# Editing a minibinder against ribosome-binding factor A

The starting design was a helical minibinder of 86 residues, set against ribosome-binding factor A from Candidatus Izimaplasma. None of the binders here was made or assayed, and all structures and binding effects are computed predictions.

Target sequence: MSRIDHLQTSILRALTNIYRRDVKDDAIGFMTITEVRLTNDYSYLTIYYTILGADNKRAAAGKALERSSRFVRSRLAQTVKMRKVPNLLFKYDESLDHGNLITEGLKKVLTEDE

Starting design: SELEREIERTFSALKILIKIIASKEGVDPEDFLSRLREAVGDGNLEAINDLQYEVVFVSKDSKERRILIRIFVKLLKIVFEFEEEQ

Modelled complex:
């Protein structure tokens, strides 16, 4: 596991706690961070996420994530030691809308074994 | 109902993957799985999500963690849909 991979794990854990404890924007709703990707030069952190609910909740959550971004970035810098504090990019995880193949594939294997 | 069947299939997939990861880490998963079953049975979306966070903190492999998180999100969506129909 690379140094970037270890750092990305630490960032994922920190962001999960920041959004649970420190961000007070109800428009985010039921958000789950599925993955973070940090560029090798530490300039950008892409945060992949999902939102539970209808499409209008997705749009509202996206706006709420953008308006709280500076606060979250500041809190992340306090929590995780990084040589450079990245700019945050939020990207909805579209793989869940298309990616039922992983879940359905596991279901099929599991039902055949029982 | 069809949603109840989908919940059970998704829970079964999670159960197997959680058992595999727990075996690798030398941890007994039965308390975790019991709490997850109860949360699903209660339709308790917050409890299901809290259990997902516990897995994030113990999973060492980033690929397995991503698969787990995605299956947990699928479970949350199906339970949410089931509760909306009640």
């Amino acid at each position: 596991m690379s140094r970037i991979d270890h750092l990305q794990t630490s960032i994922l854990r920190a962001l999960t706690n920041i959004y649970r404890r420190d961000v007070k924007d109800d428009a985010i709703g039921f958000m789950t961070i599925t993955e973070v990707r940090l560029t090798n030069d530490y300039s950008y952190l892409t945060i992949y996420y999902t939102i539970l609910g209808a499409d209008n909740k997705r749009a509202a959550a996206g706006k709420a994530l953008e308006r709280s971004s500076r606060f979250v970035r500041s809190r992340l810098a306090q929590t995780v030691k990084m040589r450079k504090v990245p700019n945050l990019l939020f990207k909805y995880d579209e793989s869940l809308d298309h990616g039922n193949l992983i879940t359905e594939g596991l279901k099929k294997v599991l039902t055949e074994d029982e | 109902s069809e949603l109840e069947r989908e919940i059970e299939r998704t829970f079964s997939a999670l159960k197997i993957l959680i058992k595999i990861i727990a075996s690798k880490e030398g941890v007994d998963p039965e308390d975790f799985l019991s709490r997850l079953r109860e949360a699903v049975g209660d339709g308790n979306l917050e409890a299901i999500n809290d259990l997902q966070y516990e897995v994030v903190f113990v999973s060492k492999d980033s690929k397995e963690r991503r698969i787990l998180i995605r299956i947990f999100v699928k479970l949350l969506k199906i339970v949410f849909e089931f509760e909306e129909e009640q």

The binder sat mainly on its third and fourth helices. In helix 3, L45, E46 and N49 gathered around target F30, Y53 lay against target T16 and R20, and D50 formed a salt bridge with target R20. Helix 4 ran from R65, at target T9 and L12, to K77 and F80, at target L52. Midway along it, R70 paired with target E35 and D93. Helix 1 met target L106 through A13.

Below, residues are the binder's unless marked as the target's, and the baseline is the best design at that point.

## E6R/N49F/F57M

Against the starting design, E6R/N49F/F57M was predicted to give a better binder, and it became the baseline. In helix 3, F49 reached target M31 as well as F30, while M57 kept the old contact with target R13. Position 6 had no steady partner either way. An aromatic ring plausibly suited those two hydrophobic neighbours better than an amide, though N49F was not tried alone.

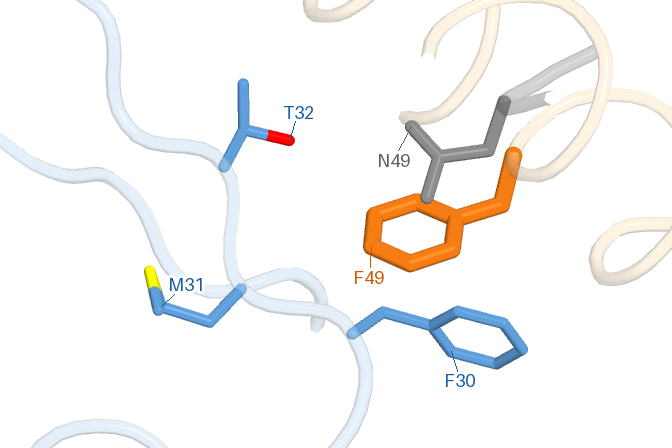
N49F beside target F30, M31 and T32, with the old side chain gray, the new one orange and target residues blue. The close-ups each come from a single predicted structure, whose polar contacts are dashed; the text counts only contacts that most of the models share.

## I67Y/F80L

My read of the prediction for I67Y/F80L was probably no real difference, so the baseline stayed. In helix 4, I67 had rested on target G105 and V109, whereas tyrosine found no lasting contact. L80 held target L52 but not G53. New contacts elsewhere, including A13 with target L106, may have offset these losses.

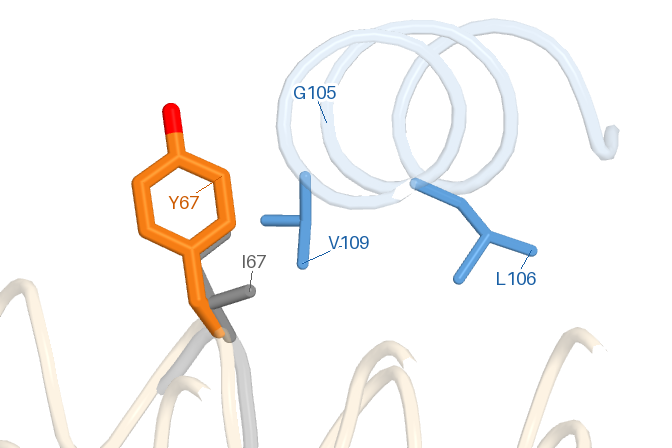
I67Y with target G105, L106 and V109.

## Q52E/Y53G/S59W

Introduced into the baseline, Q52E/Y53G/S59W was a large predicted setback for binding, and the mutant could not be placed reliably on the target. Q52 had hydrogen-bonded to target T32, the S59 backbone had bonded to target R13, and Y53 had covered target T16, N17 and R20. Glycine removes that ring and tends to destabilize helices, which is one possible cause.

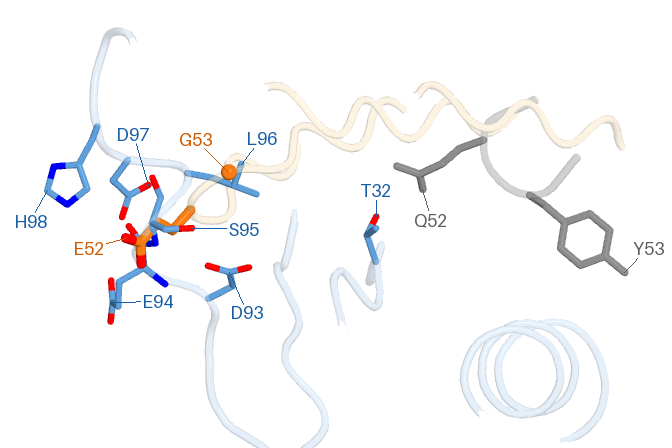
Y53G and Q52E laid onto the earlier design's pose, with target T32 and D93 through H98.

## Q52K/S59A/K77Q/F80H

Incorporating Q52K/S59A/K77Q/F80H was expected to boost affinity, and all four edits were carried forward. K52 still lay against target T32, without glutamine's hydrogen bond, and A59 kept the loop's backbone bond to target R13. In helix 4, Q77 gave up a salt bridge to target D97, and H80 retained target L52 but not G53. These changes, mostly losses, did not explain the gain.

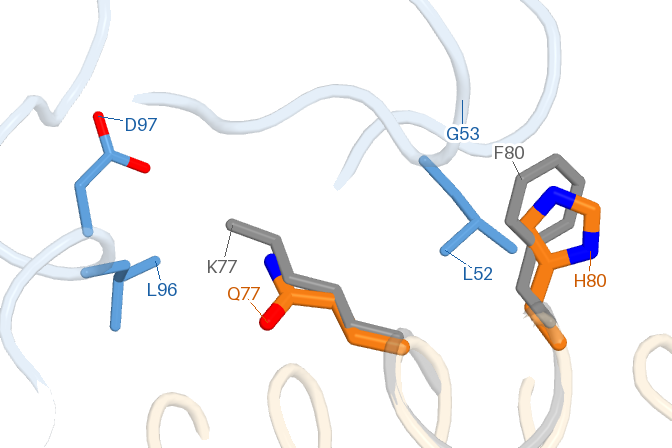
F80H and K77Q with target L52, G53, L96 and D97.

## D61K/S62A/E64H

In the modelling, D61K/S62A/E64H appeared to compromise binding and was dropped. Around the start of helix 4, K61 lost aspartate's faint contact with target M1, and H64 only grazed target V109, where E64 had rested. Position 62 had no steady partner before or after. Farther off, I16 left target L110, so a looser hold on that target helix may have contributed.

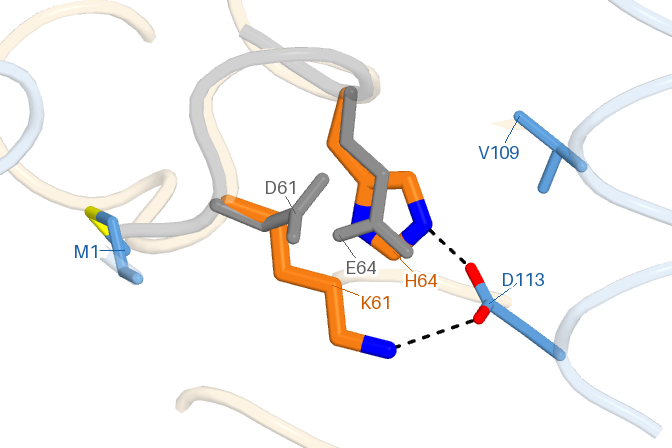
E64H and D61K with target M1, V109 and D113.

## K52I/V73I/L76M

Against the baseline, K52I/V73I/L76M was predicted to give a far poorer binder, with no dependable placement. K52 and V73 had both touched target T32, with V73 also against target L96, while L76 had skimmed target L52. The swaps at 73 and 76 look mild, but even one added methyl group can crowd a snug site. Losing the lysine could equally have been responsible.

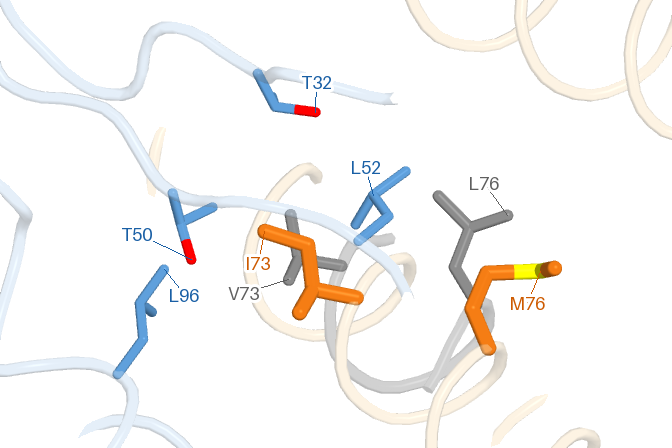
V73I and L76M with target T32, T50, L52 and L96.

## R65Q/R66S

I read the prediction for R65Q/R66S as a probable gain in affinity, and this mutant became the baseline. In helix 4, R65 had hydrogen-bonded to target T9; Q65 bonded to that residue's backbone and also reached target L12. R66 had only brushed target T34 and E35, whereas S66 bonded to the backbone of the first and nestled against the second.

Shorter, neutral side chains may have let the helix settle closer. Helix 1 also gained contacts with target I102, L106 and V109, although D50 lost its salt bridge to target R20.

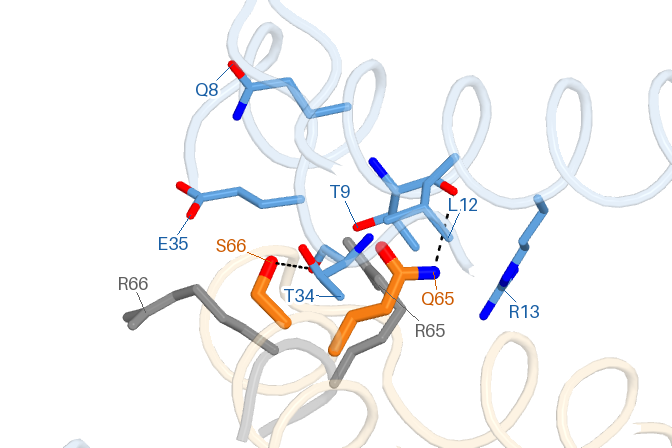
R65Q and R66S with target T9, L12, T34 and E35.

## F49A/E64Y

Placed in this new baseline, F49A/E64Y was a severe setback for computed binding. A49 still touched target F30 but could not reach target M31, and K52 lost a hydrogen bond to that residue's backbone. Y64 traded an unfavorable approach to target E112 for contact with target V109. That trade looked benign, making the missing ring at 49 the likelier cause.

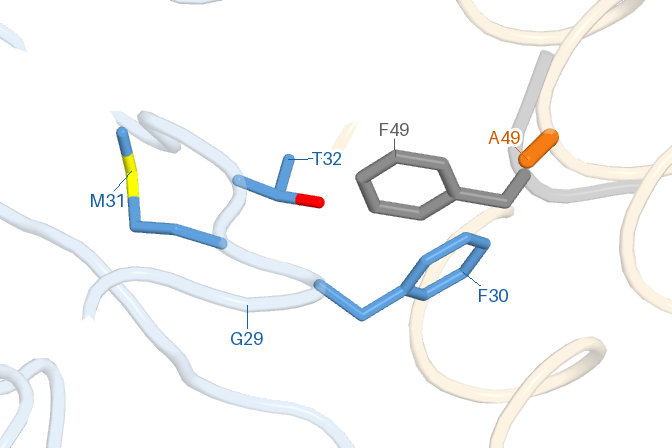
F49A with target G29, F30, M31 and T32.

## T10Y/I16R/K52T

Incorporating T10Y/I16R/K52T was expected to reduce affinity sharply. In helix 1, Y10 stayed on target I102, and position 16 shifted its marginal contact from target L106 to target L110. T52 lost the bond to the backbone of target M31 and scarcely reached target T32. Threonine was probably too short to stand in for lysine.

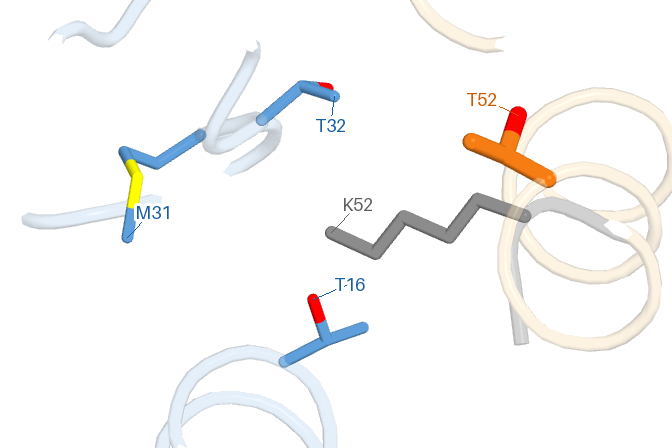
K52T with target T16, M31 and T32.

## K60F/E64H/K74V

As computed, K60F/E64H/K74V appeared to compromise binding badly. In the loop, F60 lost a backbone hydrogen bond to target T9. In helix 4, K74 had bonded to the backbone of target L96 and leaned on target L101, but valine, with no side-chain donor, made only glancing contacts. H64 removed the like-charge pairing with target E112 and met target D113, apparently too little compensation.

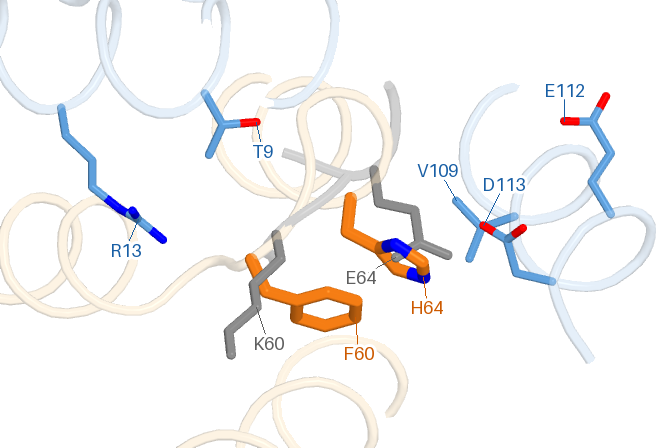
K60F and E64H with target T9, R13, V109, E112 and D113.

## K24R/E46V/K60E/Q65Y

Compared with the baseline, K24R/E46V/K60E/Q65Y was predicted to leave a much poorer binder. R24 had no steady partner, and V46 gained contact with target F30. E60 and Y65 both lost hydrogen bonds to target T9, the tyrosine bonding to the backbone of target I33 instead. Helix 1 also lost contacts at T10 and I21, suggesting that the new interactions came at the expense of the overall fit.

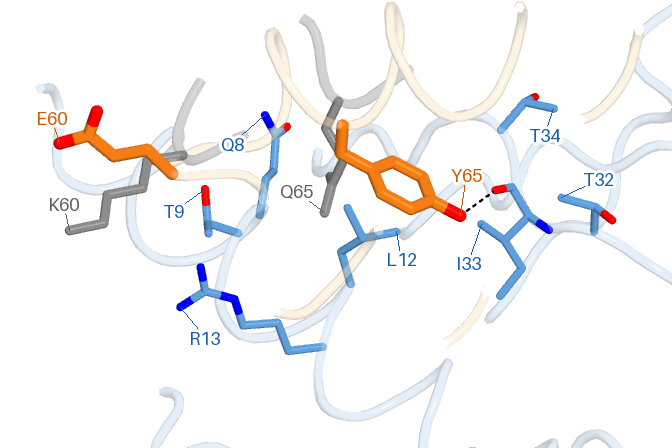
Q65Y and K60E with target T9, L12, R13, I33 and T34.

## R9M/I20A/F49Y/K52M

My read on R9M/I20A/F49Y/K52M was probably a large loss in modelled affinity. In helix 1, M9 gained a faint contact with target I102, and A20 lost faint ones with target V109 and L110. M52 lay against target T32 but could not donate lysine's hydrogen bond to the backbone of target M31. Y49 bonded there instead, without rescuing the mutant.

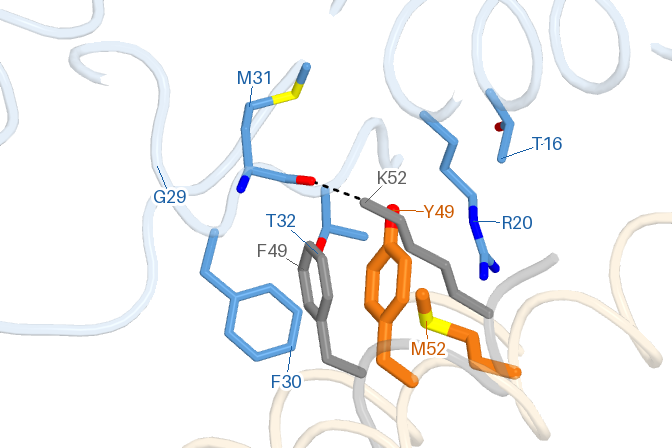
F49Y and K52M with target F30, M31 and T32.

## K52A/K74I/H80F

Introduced together, K52A/K74I/H80F amounted to a major predicted setback for binding. I74 sat among target L96, L101 and I102, and F80 added target G53 to its contact with target L52. However, the lysines' bonds to the backbone of target M31 and L96 were gone, and A52 had no steady partner. Added hydrophobic contact seemed a poor substitute for those polar anchors.

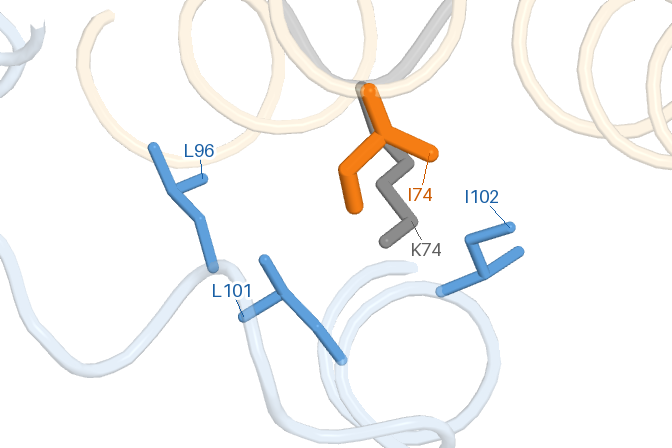
K74I with target L96, L101 and I102.

## D61E/S62P

Incorporating D61E/S62P was expected to reduce affinity. In this baseline, S62 hydrogen-bonded to target D5 and Q8 through its side chain, and to target D5 and T9 through its backbone. Proline, lacking both a hydroxyl and a backbone NH, touched target M1, D5 and H6 but made none of those bonds. E61 left target M1 and merely grazed target H6.

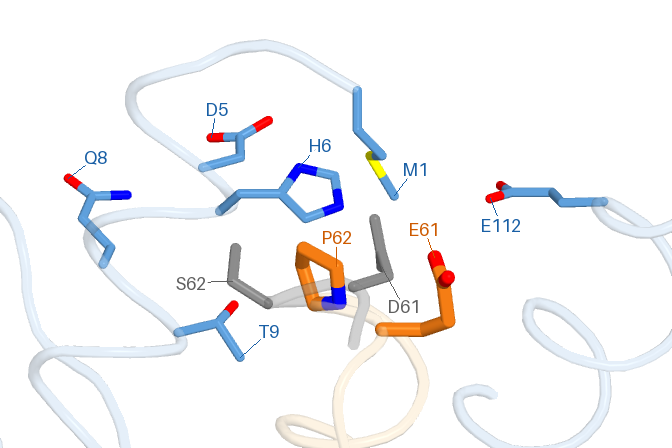
S62P and D61E with target M1, D5, H6, Q8 and T9.

## F49Y/K52H

In the predictions, F49Y/K52H appeared to compromise binding. Y49 kept the ring against target F30 and M31 and added a bond to the latter's backbone. H52 lost lysine's bond there and only brushed target T16 and T32. In helix 1, T10 and L17 also lost contacts, so the cost may have spread beyond the edited site.

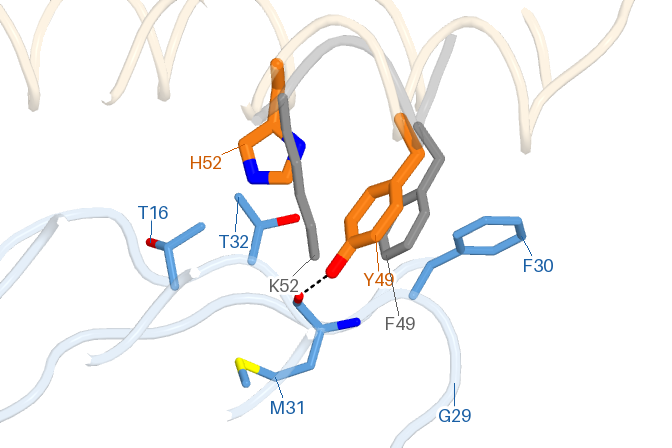
F49Y and K52H with target T16, F30, M31 and T32.

## T10V/D61F

Against the baseline, T10V/D61F was predicted to yield a poorer binder. V10 met target I102 just as threonine had. F61 removed a negative charge near target D5 and E112, but the contact with target M1 became marginal. Relieving repulsion should help in principle, so perhaps a bulky hydrophobic ring fitted this polar corner poorly.

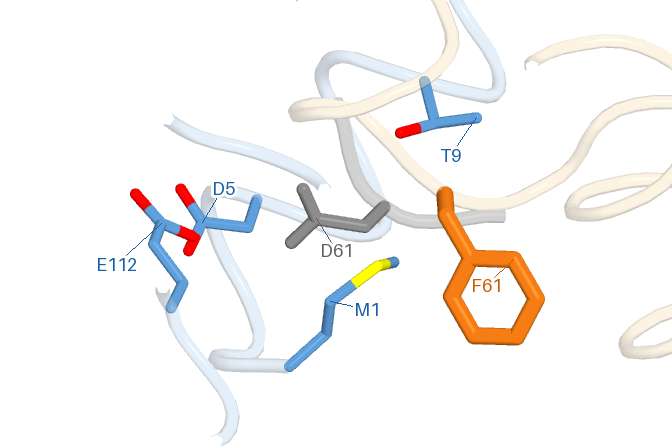
D61F with target M1, D5, T9 and E112.

## Y53F/S62P/E64F/Q65A

I read Y53F/S62P/E64F/Q65A as probably a steep loss in predicted affinity. F53 preserved the contacts with target T16 and R20, and F64 exchanged the like charge near target E112 for contact with target V109. P62 and A65 lost their hydrogen bonds to the target helix bearing D5, Q8 and T9, and S66 lost its bond to target T34. The start of helix 4 was likely left poorly anchored.

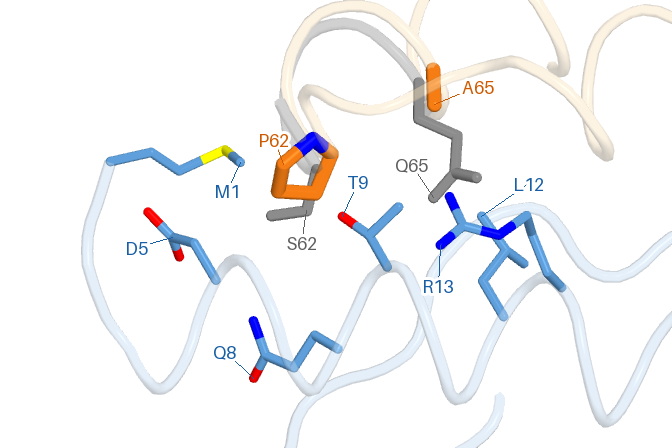
S62P and Q65A with target D5, Q8, T9 and L12.

## K52D/D61Y/E64R

Introduced into the baseline, K52D/D61Y/E64R was a large computed setback for binding, and no trustworthy bound arrangement emerged. Y61 and R64 removed acids that had sat near target E112, which looked favorable on charge alone. Aspartate at 52, however, could not replace lysine as a donor to the backbone of target M31, a possible reason for the decline.

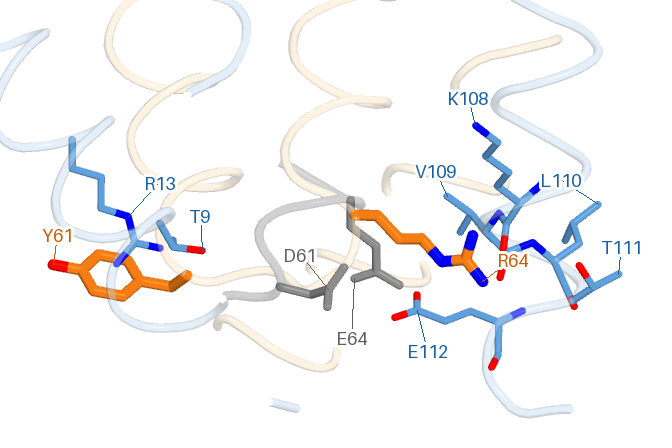
D61Y and E64R laid onto the earlier design's pose, with target T9, R13 and K108 through E112.

## The final design

The best design was the baseline reached with R65Q/R66S. It carried E6R/N49F/Q52K/F57M/S59A/R65Q/R66S/K77Q/F80H and was predicted to bind far better than the start, with a confidently modelled interface.

Final sequence: SELERRIERTFSALKILIKIIASKEGVDPEDFLSRLREAVGDGNLEAIFDLKYEVVMVAKDSKEQSILIRIFVKLLQIVHEFEEEQ

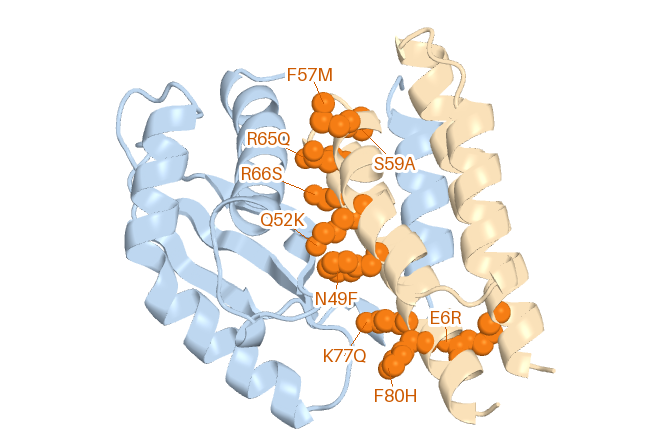
The final complex, with the target pale blue, the binder pale orange and side chains that differ from the start as orange spheres.

## What this target wants

Because edits always came in groups, preferences at single positions are inferences. In helix 3, the predictions favored phenylalanine at 49 against target F30 and M31, lysine at 52 reaching the backbone of target M31, and an aromatic ring at 53 over target T16 and R20.

In helix 4, they favored neutral hydrogen-bonding side chains at the start: S62 and Q65 facing target D5, Q8 and T9, and S66 facing target T34. Farther along, the unedited R70 paired with target E35 and D93, and K74 bonded to the backbone of target L96. Compact hydrophobic residues at 67, 69 and 73 filled in around them, while helix 1 covered target I102, L106 and V109.

The predictions disfavored mutants that replaced K52, stripped the ring from 49 or 53, put proline at 62, or traded hydrogen bonds at 60, 65 or 74 for hydrophobic contact. No mutant that removed the like charges at 61 or 64, or restored the D50 salt bridge, came out ahead. Preserving the hydrogen bonds to the target's backbone appeared to matter more than tidying those charges.